Client: A phenylalanine in a methionine-rich loop marks this site, on a polyhydroxyalkanoic acid system family protein from Sphingomonadales. My binder is an antibody Fv.

Target: MEITVPHDLGRAEAKRQLEAGLPKLEQHIPGGGSLTSNFVSDDMLQLEINAMGQRIPVAIRIEDDRLDAEVSVPVFLKMMRGQIADFVKVSAEKMLQKP

Starting design: VH: EVKLVESGGGLVQPGGSLTLSCATSGFTFSDYYMYWVRQTPEKRLEWVAYINDDGSGAYYSDAVKGRFTISRDNAKNTLFLQMSRLKSEDTAVYYCARLSETFLEYWGQGTSVTVSS VL: DVVMTQTPLSLPVSLGDQASISCRSSQSDFLLRIGSILHWYLQKPGQSPKLLIYKVSNRASGVPDRFSGSGSGTDFTLKISRVEAEDLGVYFCSQLNIFYGFTFGGGTKLEIK

Consultant: Every structure and outcome here is a computed prediction, with no binding measurements behind it. Numbering runs sequentially along each chain. HC and LC mark the binder's heavy and light chains; unlabelled residues are the target's.

Client: LC D29, in CDR-L1, grazes H28. Hypothetically, would LC D29->E make binding worse or better?

Consultant: Worse, by prediction, with no reliable placement on the target. The charge is unchanged, so the extra length may matter, but that faint contact explains little.

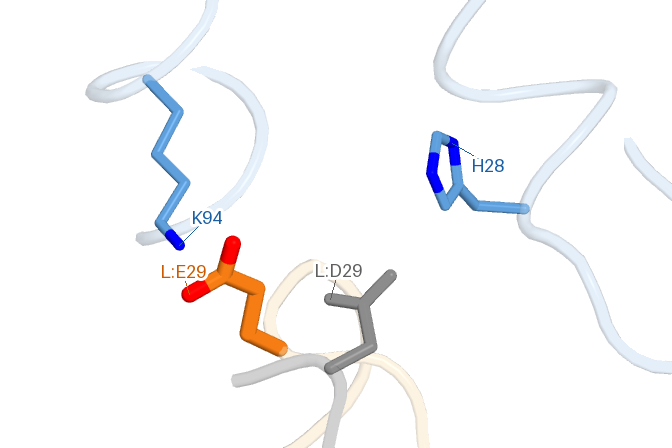
LC D29->E near H28 and K94, with the old side chain gray, the new one orange and target residues blue. These views use one predicted model apiece and draw its polar contacts as dashes; only those that persist from model to model count as bonds in the text.

Client: HC Y33 hydrogen-bonds to the V75 and F76 backbone and packs against F76 and M79. LC I34 lies against D86 and V90. Does HC Y33->F/LC I34->P leave the target bound more firmly?

Consultant: No, much less firmly in the model, and the pose is uncertain. Phenylalanine lacks the hydrogen-bonding hydroxyl, and proline constrains the backbone; either could be responsible.

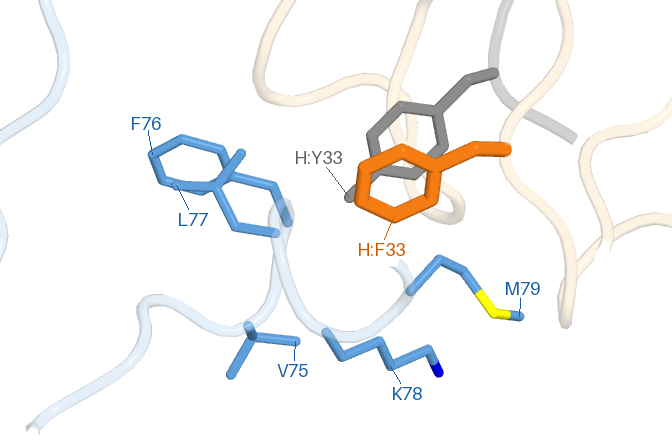
HC Y33->F beside the target stretch from V75 to M79.

Client: LC N97, in CDR-L3, brushes M52, M80 and Q83. Is the LC N97->Y variant a stronger binder than the working design, or a weaker one?

Consultant: A weaker one, as predicted, without a dependable pose. Light contact need not mean there is room for a ring.

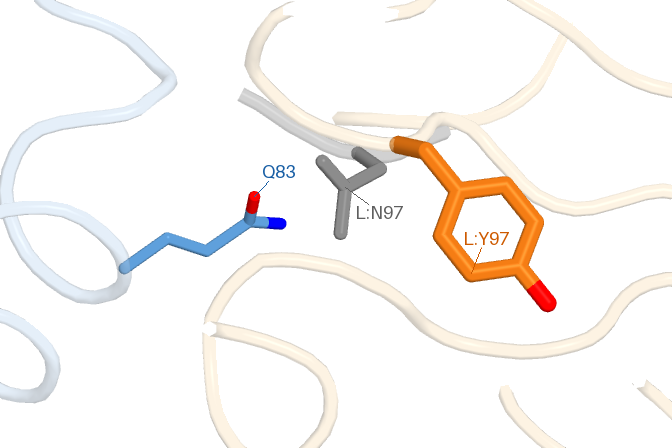
LC N97->Y near Q83, overlaid on the earlier design's pose.

Client: Does LC N97->W, at that same lightly touching position, hurt binding?

Consultant: Yes, predicted binding suffers badly, and no clear arrangement emerges. The larger aromatic costs more, which suggests crowding.

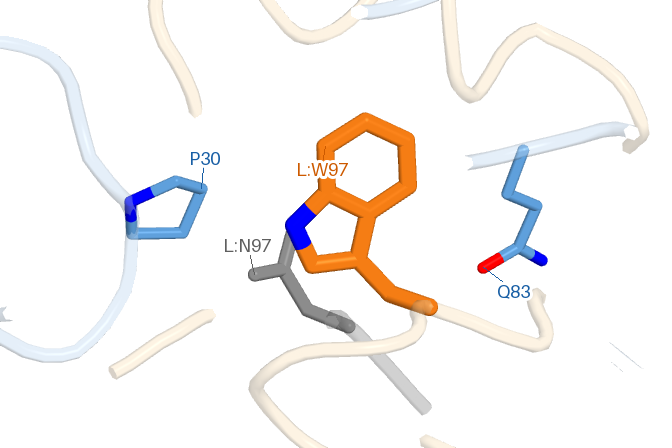
LC N97->W with P30 and Q83.

Client: LC L96 rests against M80. Is LC L96->K predicted to strengthen or weaken binding?

Consultant: To weaken it greatly, leaving the docking unresolved. A charge probably sits poorly against methionine's nonpolar side chain.

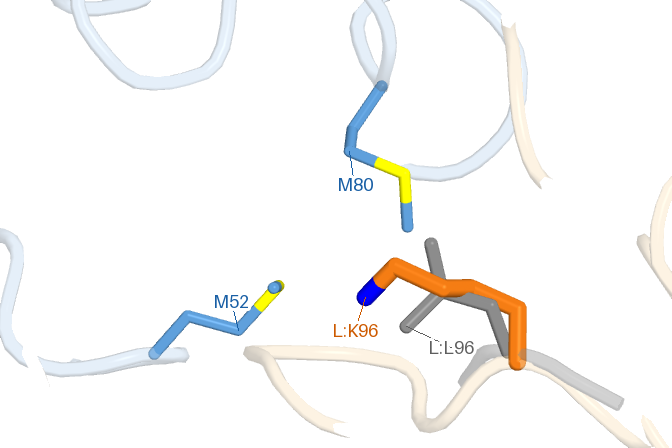
LC L96->K near M52 and M80, overlaid on the earlier design's pose.

Client: LC F99 nestles among I29, P30, I49, A51 and F87. Does LC F99->E weaken the interaction?

Consultant: Yes, the computed interaction weakens sharply, with no trustworthy pose. Glutamate would likely lose the ring's packing and bury a charge in a hydrophobic pocket.

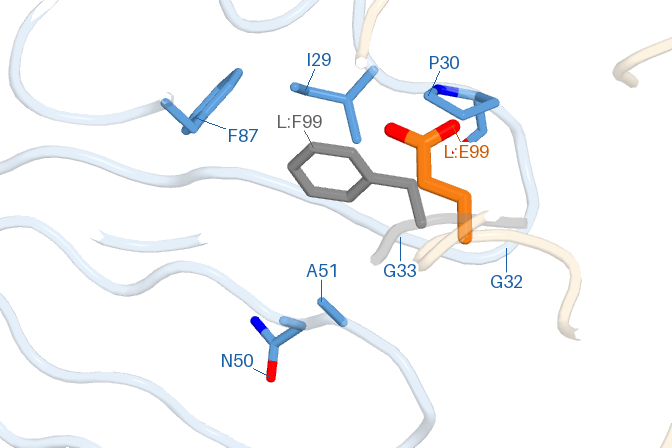
LC F99->E near I29, P30, A51 and F87, overlaid on the earlier design's pose.

Client: LC I98 contacts M80, Q83, I84 and F87. Would LC I98->Y make binding worse or better?

Consultant: Worse, the model says, and it cannot place the binder with confidence. A long, hydroxyl-tipped ring may not fit where compact isoleucine does.

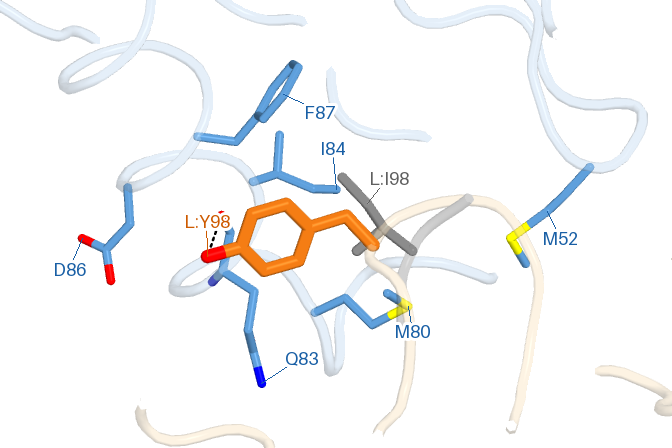
LC I98->Y among M80, Q83, I84 and F87.

Client: Back to LC L96 and its contact with M80. I'm curious whether LC L96->R holds the target more firmly.

Consultant: No, far less firmly by prediction, again without a settled pose. Arginine echoes lysine, suggesting that positive charge is unwelcome here.

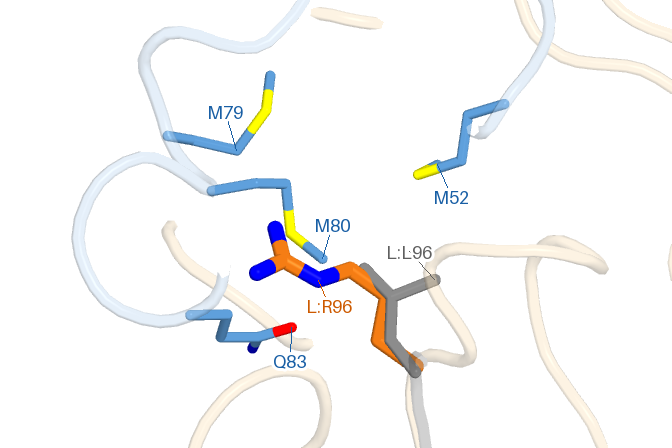
LC L96->R near M52 and M80, overlaid on the earlier design's pose.

Client: HC N52 touches F76, while LC L31 meets V90, S91 and K94. Which describes HC N52->Y/LC L31->F better, stronger or weaker?

Consultant: Weaker in the prediction, with the binder's position in doubt. Both substitutions add bulk at existing contacts, but their effects cannot be separated. The starting sequence remains the working design.

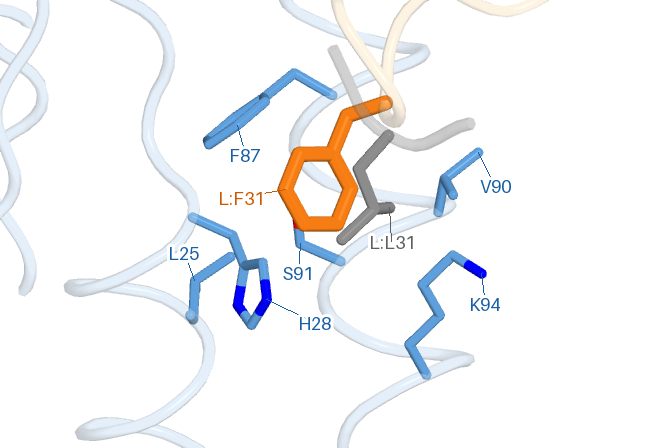
LC L31->F with H28, F87, V90, S91 and K94.

Client: LC G35 makes a backbone hydrogen bond to Q83. Does LC G35->L hurt binding?

Consultant: No, it is predicted to help greatly, and this variant becomes the working design. The leucine packs against F87, as LC I34 now does. LC I98 trades Q83 and F87 for A51 and M52, and HC Y33 leaves M79. The gain plausibly comes from covering a hydrophobic helix face that glycine, lacking a side chain, cannot.

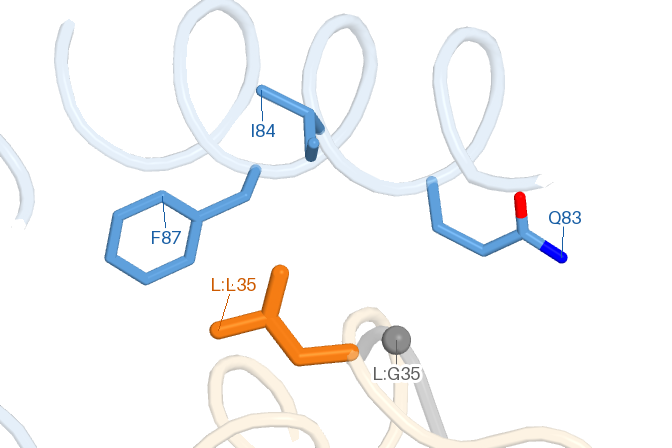
LC G35->L with Q83, I84 and F87, the old binder overlaid on the new pose.

Client: HC L99, in CDR-H3, now lies against F76. Should HC L99->Y strengthen or weaken binding?

Consultant: It is predicted to strengthen it, so the substitution is kept. Tyrosine retains F76 and reaches M52, probably because its broad ring can span both. Elsewhere, LC L32 meets H28, and LC I34 and LC S36 gain backbone hydrogen bonds with Q83.

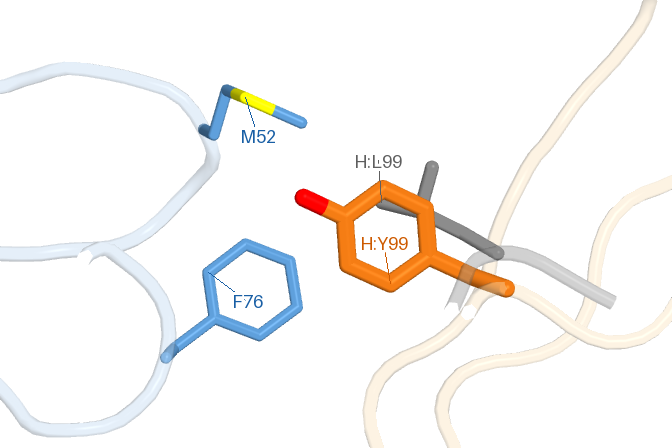
HC L99->Y with M52 and F76.

Client: LC S36 has that bond to Q83, and LC I37 packs against M80 and Q83. Does LC S36->I/LC I37->R weaken the interaction?

Consultant: Yes, severely, in the model. The arginine forms a salt bridge with D86, but the isoleucine finds no lasting contact and the pose shifts. HC Y33 swaps a bond with Q54 for contacts with F76, K78 and M79, while HC Y99 loses M52 and HC E101 loses M79. The salt bridge apparently cannot repay the disruption, though neither substitution can be blamed alone.

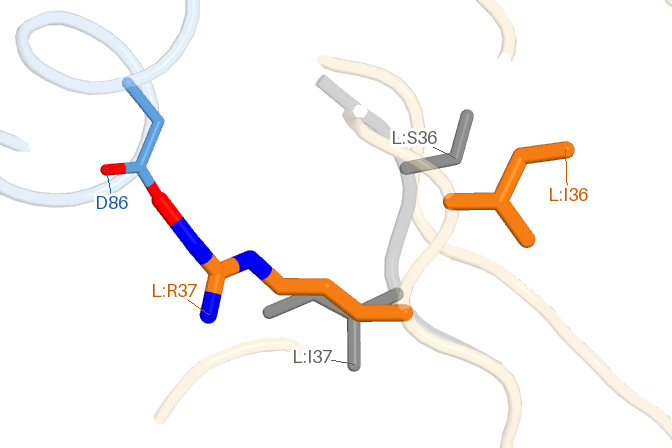
LC S36->I/LC I37->R near D86, the old binder overlaid on the new pose.

Client: In the working design, HC Y33 bonds to Q54 and touches F76; LC F99 contacts I29, P30, G33, I49 and A51. Would HC Y33->D/LC F99->L make binding worse or better?

Consultant: Far worse, as computed, with no convincing pose. Both positions lose an aromatic ring, so reduced packing at either could explain it.

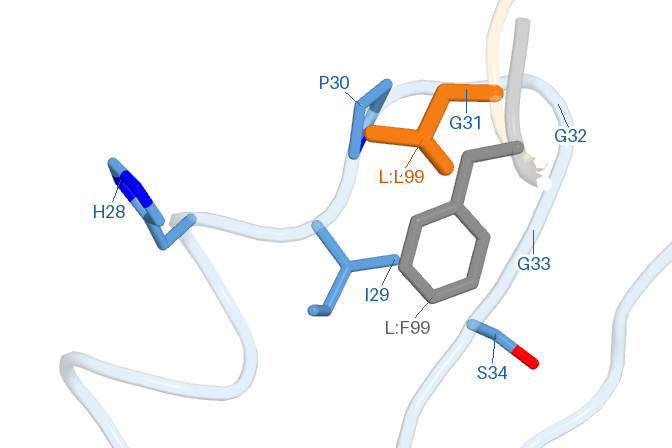
LC F99->L beside the target stretch from H28 to S34, overlaid on the earlier design's pose.

Client: HC E101 leans on M79, and LC L96 now on M52. Does HC E101->D/LC L96->F leave the target bound more firmly?

Consultant: Yes, more firmly by prediction, and both substitutions carry forward. The aspartate packs against K78 and M79 and hydrogen-bonds to their backbone. The phenylalanine meets F76, L77 and M80, a nonpolar patch that may explain why lysine and arginine fare poorly there. HC W47 and HC Y50 gain contacts with M52, and HC Y50 with F76. HC Y99 loses M52, HC Y33 loses Q54, and LC L31 loses S91. Either substitution, or both, could supply the benefit.

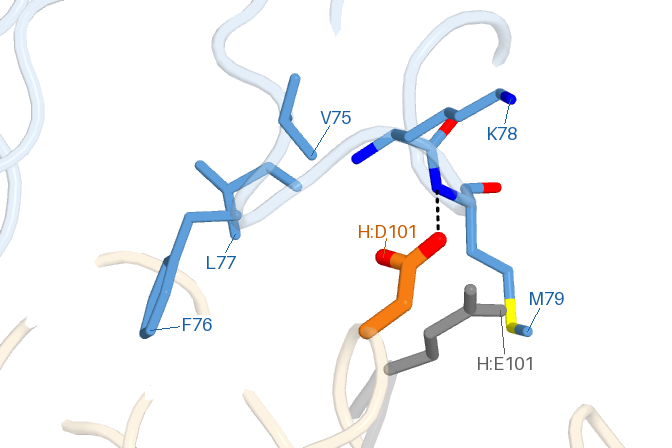
HC E101->D beside the target stretch from V75 to M79.

Client: LC S36 still bonds to Q83 through the backbone. Is LC S36->F a stronger binder or a weaker one?

Consultant: A weaker one, the model predicts, so it is dropped. The bond survives and LC L31 regains S91, so the contacts don't explain the decline.

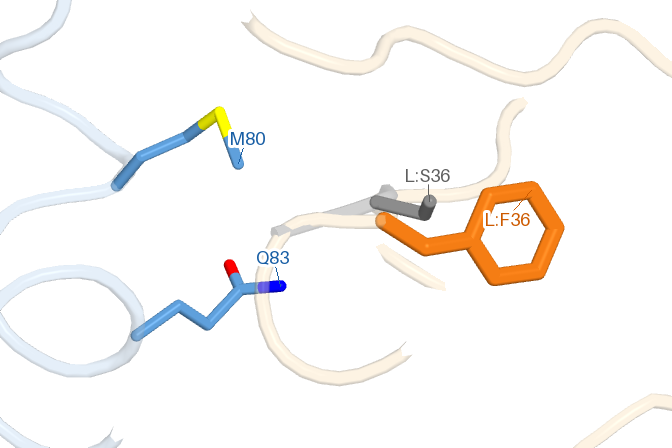
LC S36->F with M80 and Q83.

Client: Which design comes out best overall?

Consultant: The one carrying HC L99->Y/HC E101->D/LC G35->L/LC L96->F. Its modelled interface is confident, and its predicted binding is far better than at the start.

Final design: VH: EVKLVESGGGLVQPGGSLTLSCATSGFTFSDYYMYWVRQTPEKRLEWVAYINDDGSGAYYSDAVKGRFTISRDNAKNTLFLQMSRLKSEDTAVYYCARYSDTFLEYWGQGTSVTVSS VL: DVVMTQTPLSLPVSLGDQASISCRSSQSDFLLRILSILHWYLQKPGQSPKLLIYKVSNRASGVPDRFSGSGSGTDFTLKISRVEAEDLGVYFCSQFNIFYGFTFGGGTKLEIK

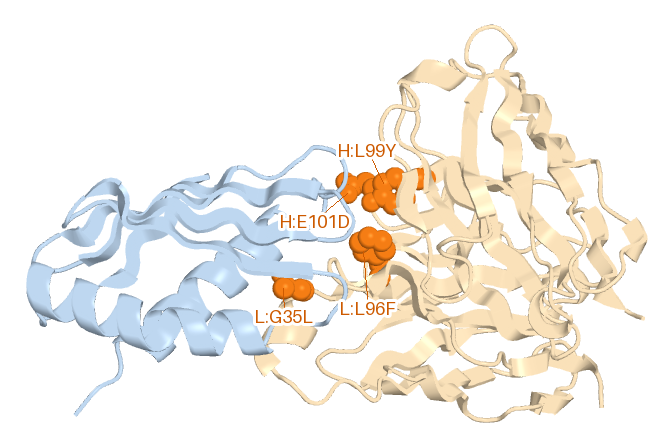
The final complex, with the target pale blue, the binder pale orange and side chains that differ from the start as orange spheres.

Client: What does this target want from a binder?

Consultant: The predictions favor hydrophobic coverage with well-placed backbone hydrogen bonds. Leucine at LC 35 covers I84 and F87, the largest gain. Tyrosine at HC 99 engages F76, which HC Y33 and HC Y50 also contact. LC F99 fills the pocket around I29, P30, I49 and A51, and isoleucine suits LC 98. Phenylalanine at LC 96 and aspartate at HC 101 are favored as a pair along the loop from F76 to M80, while LC I34 and LC S36 hold Q83 through backbone bonds.

The predictions disfavor positive charge at LC 96, glutamate at LC 29 or LC 99, and large rings at LC 36, LC 97 or LC 98. They also caution against trading established packing for a salt bridge to D86.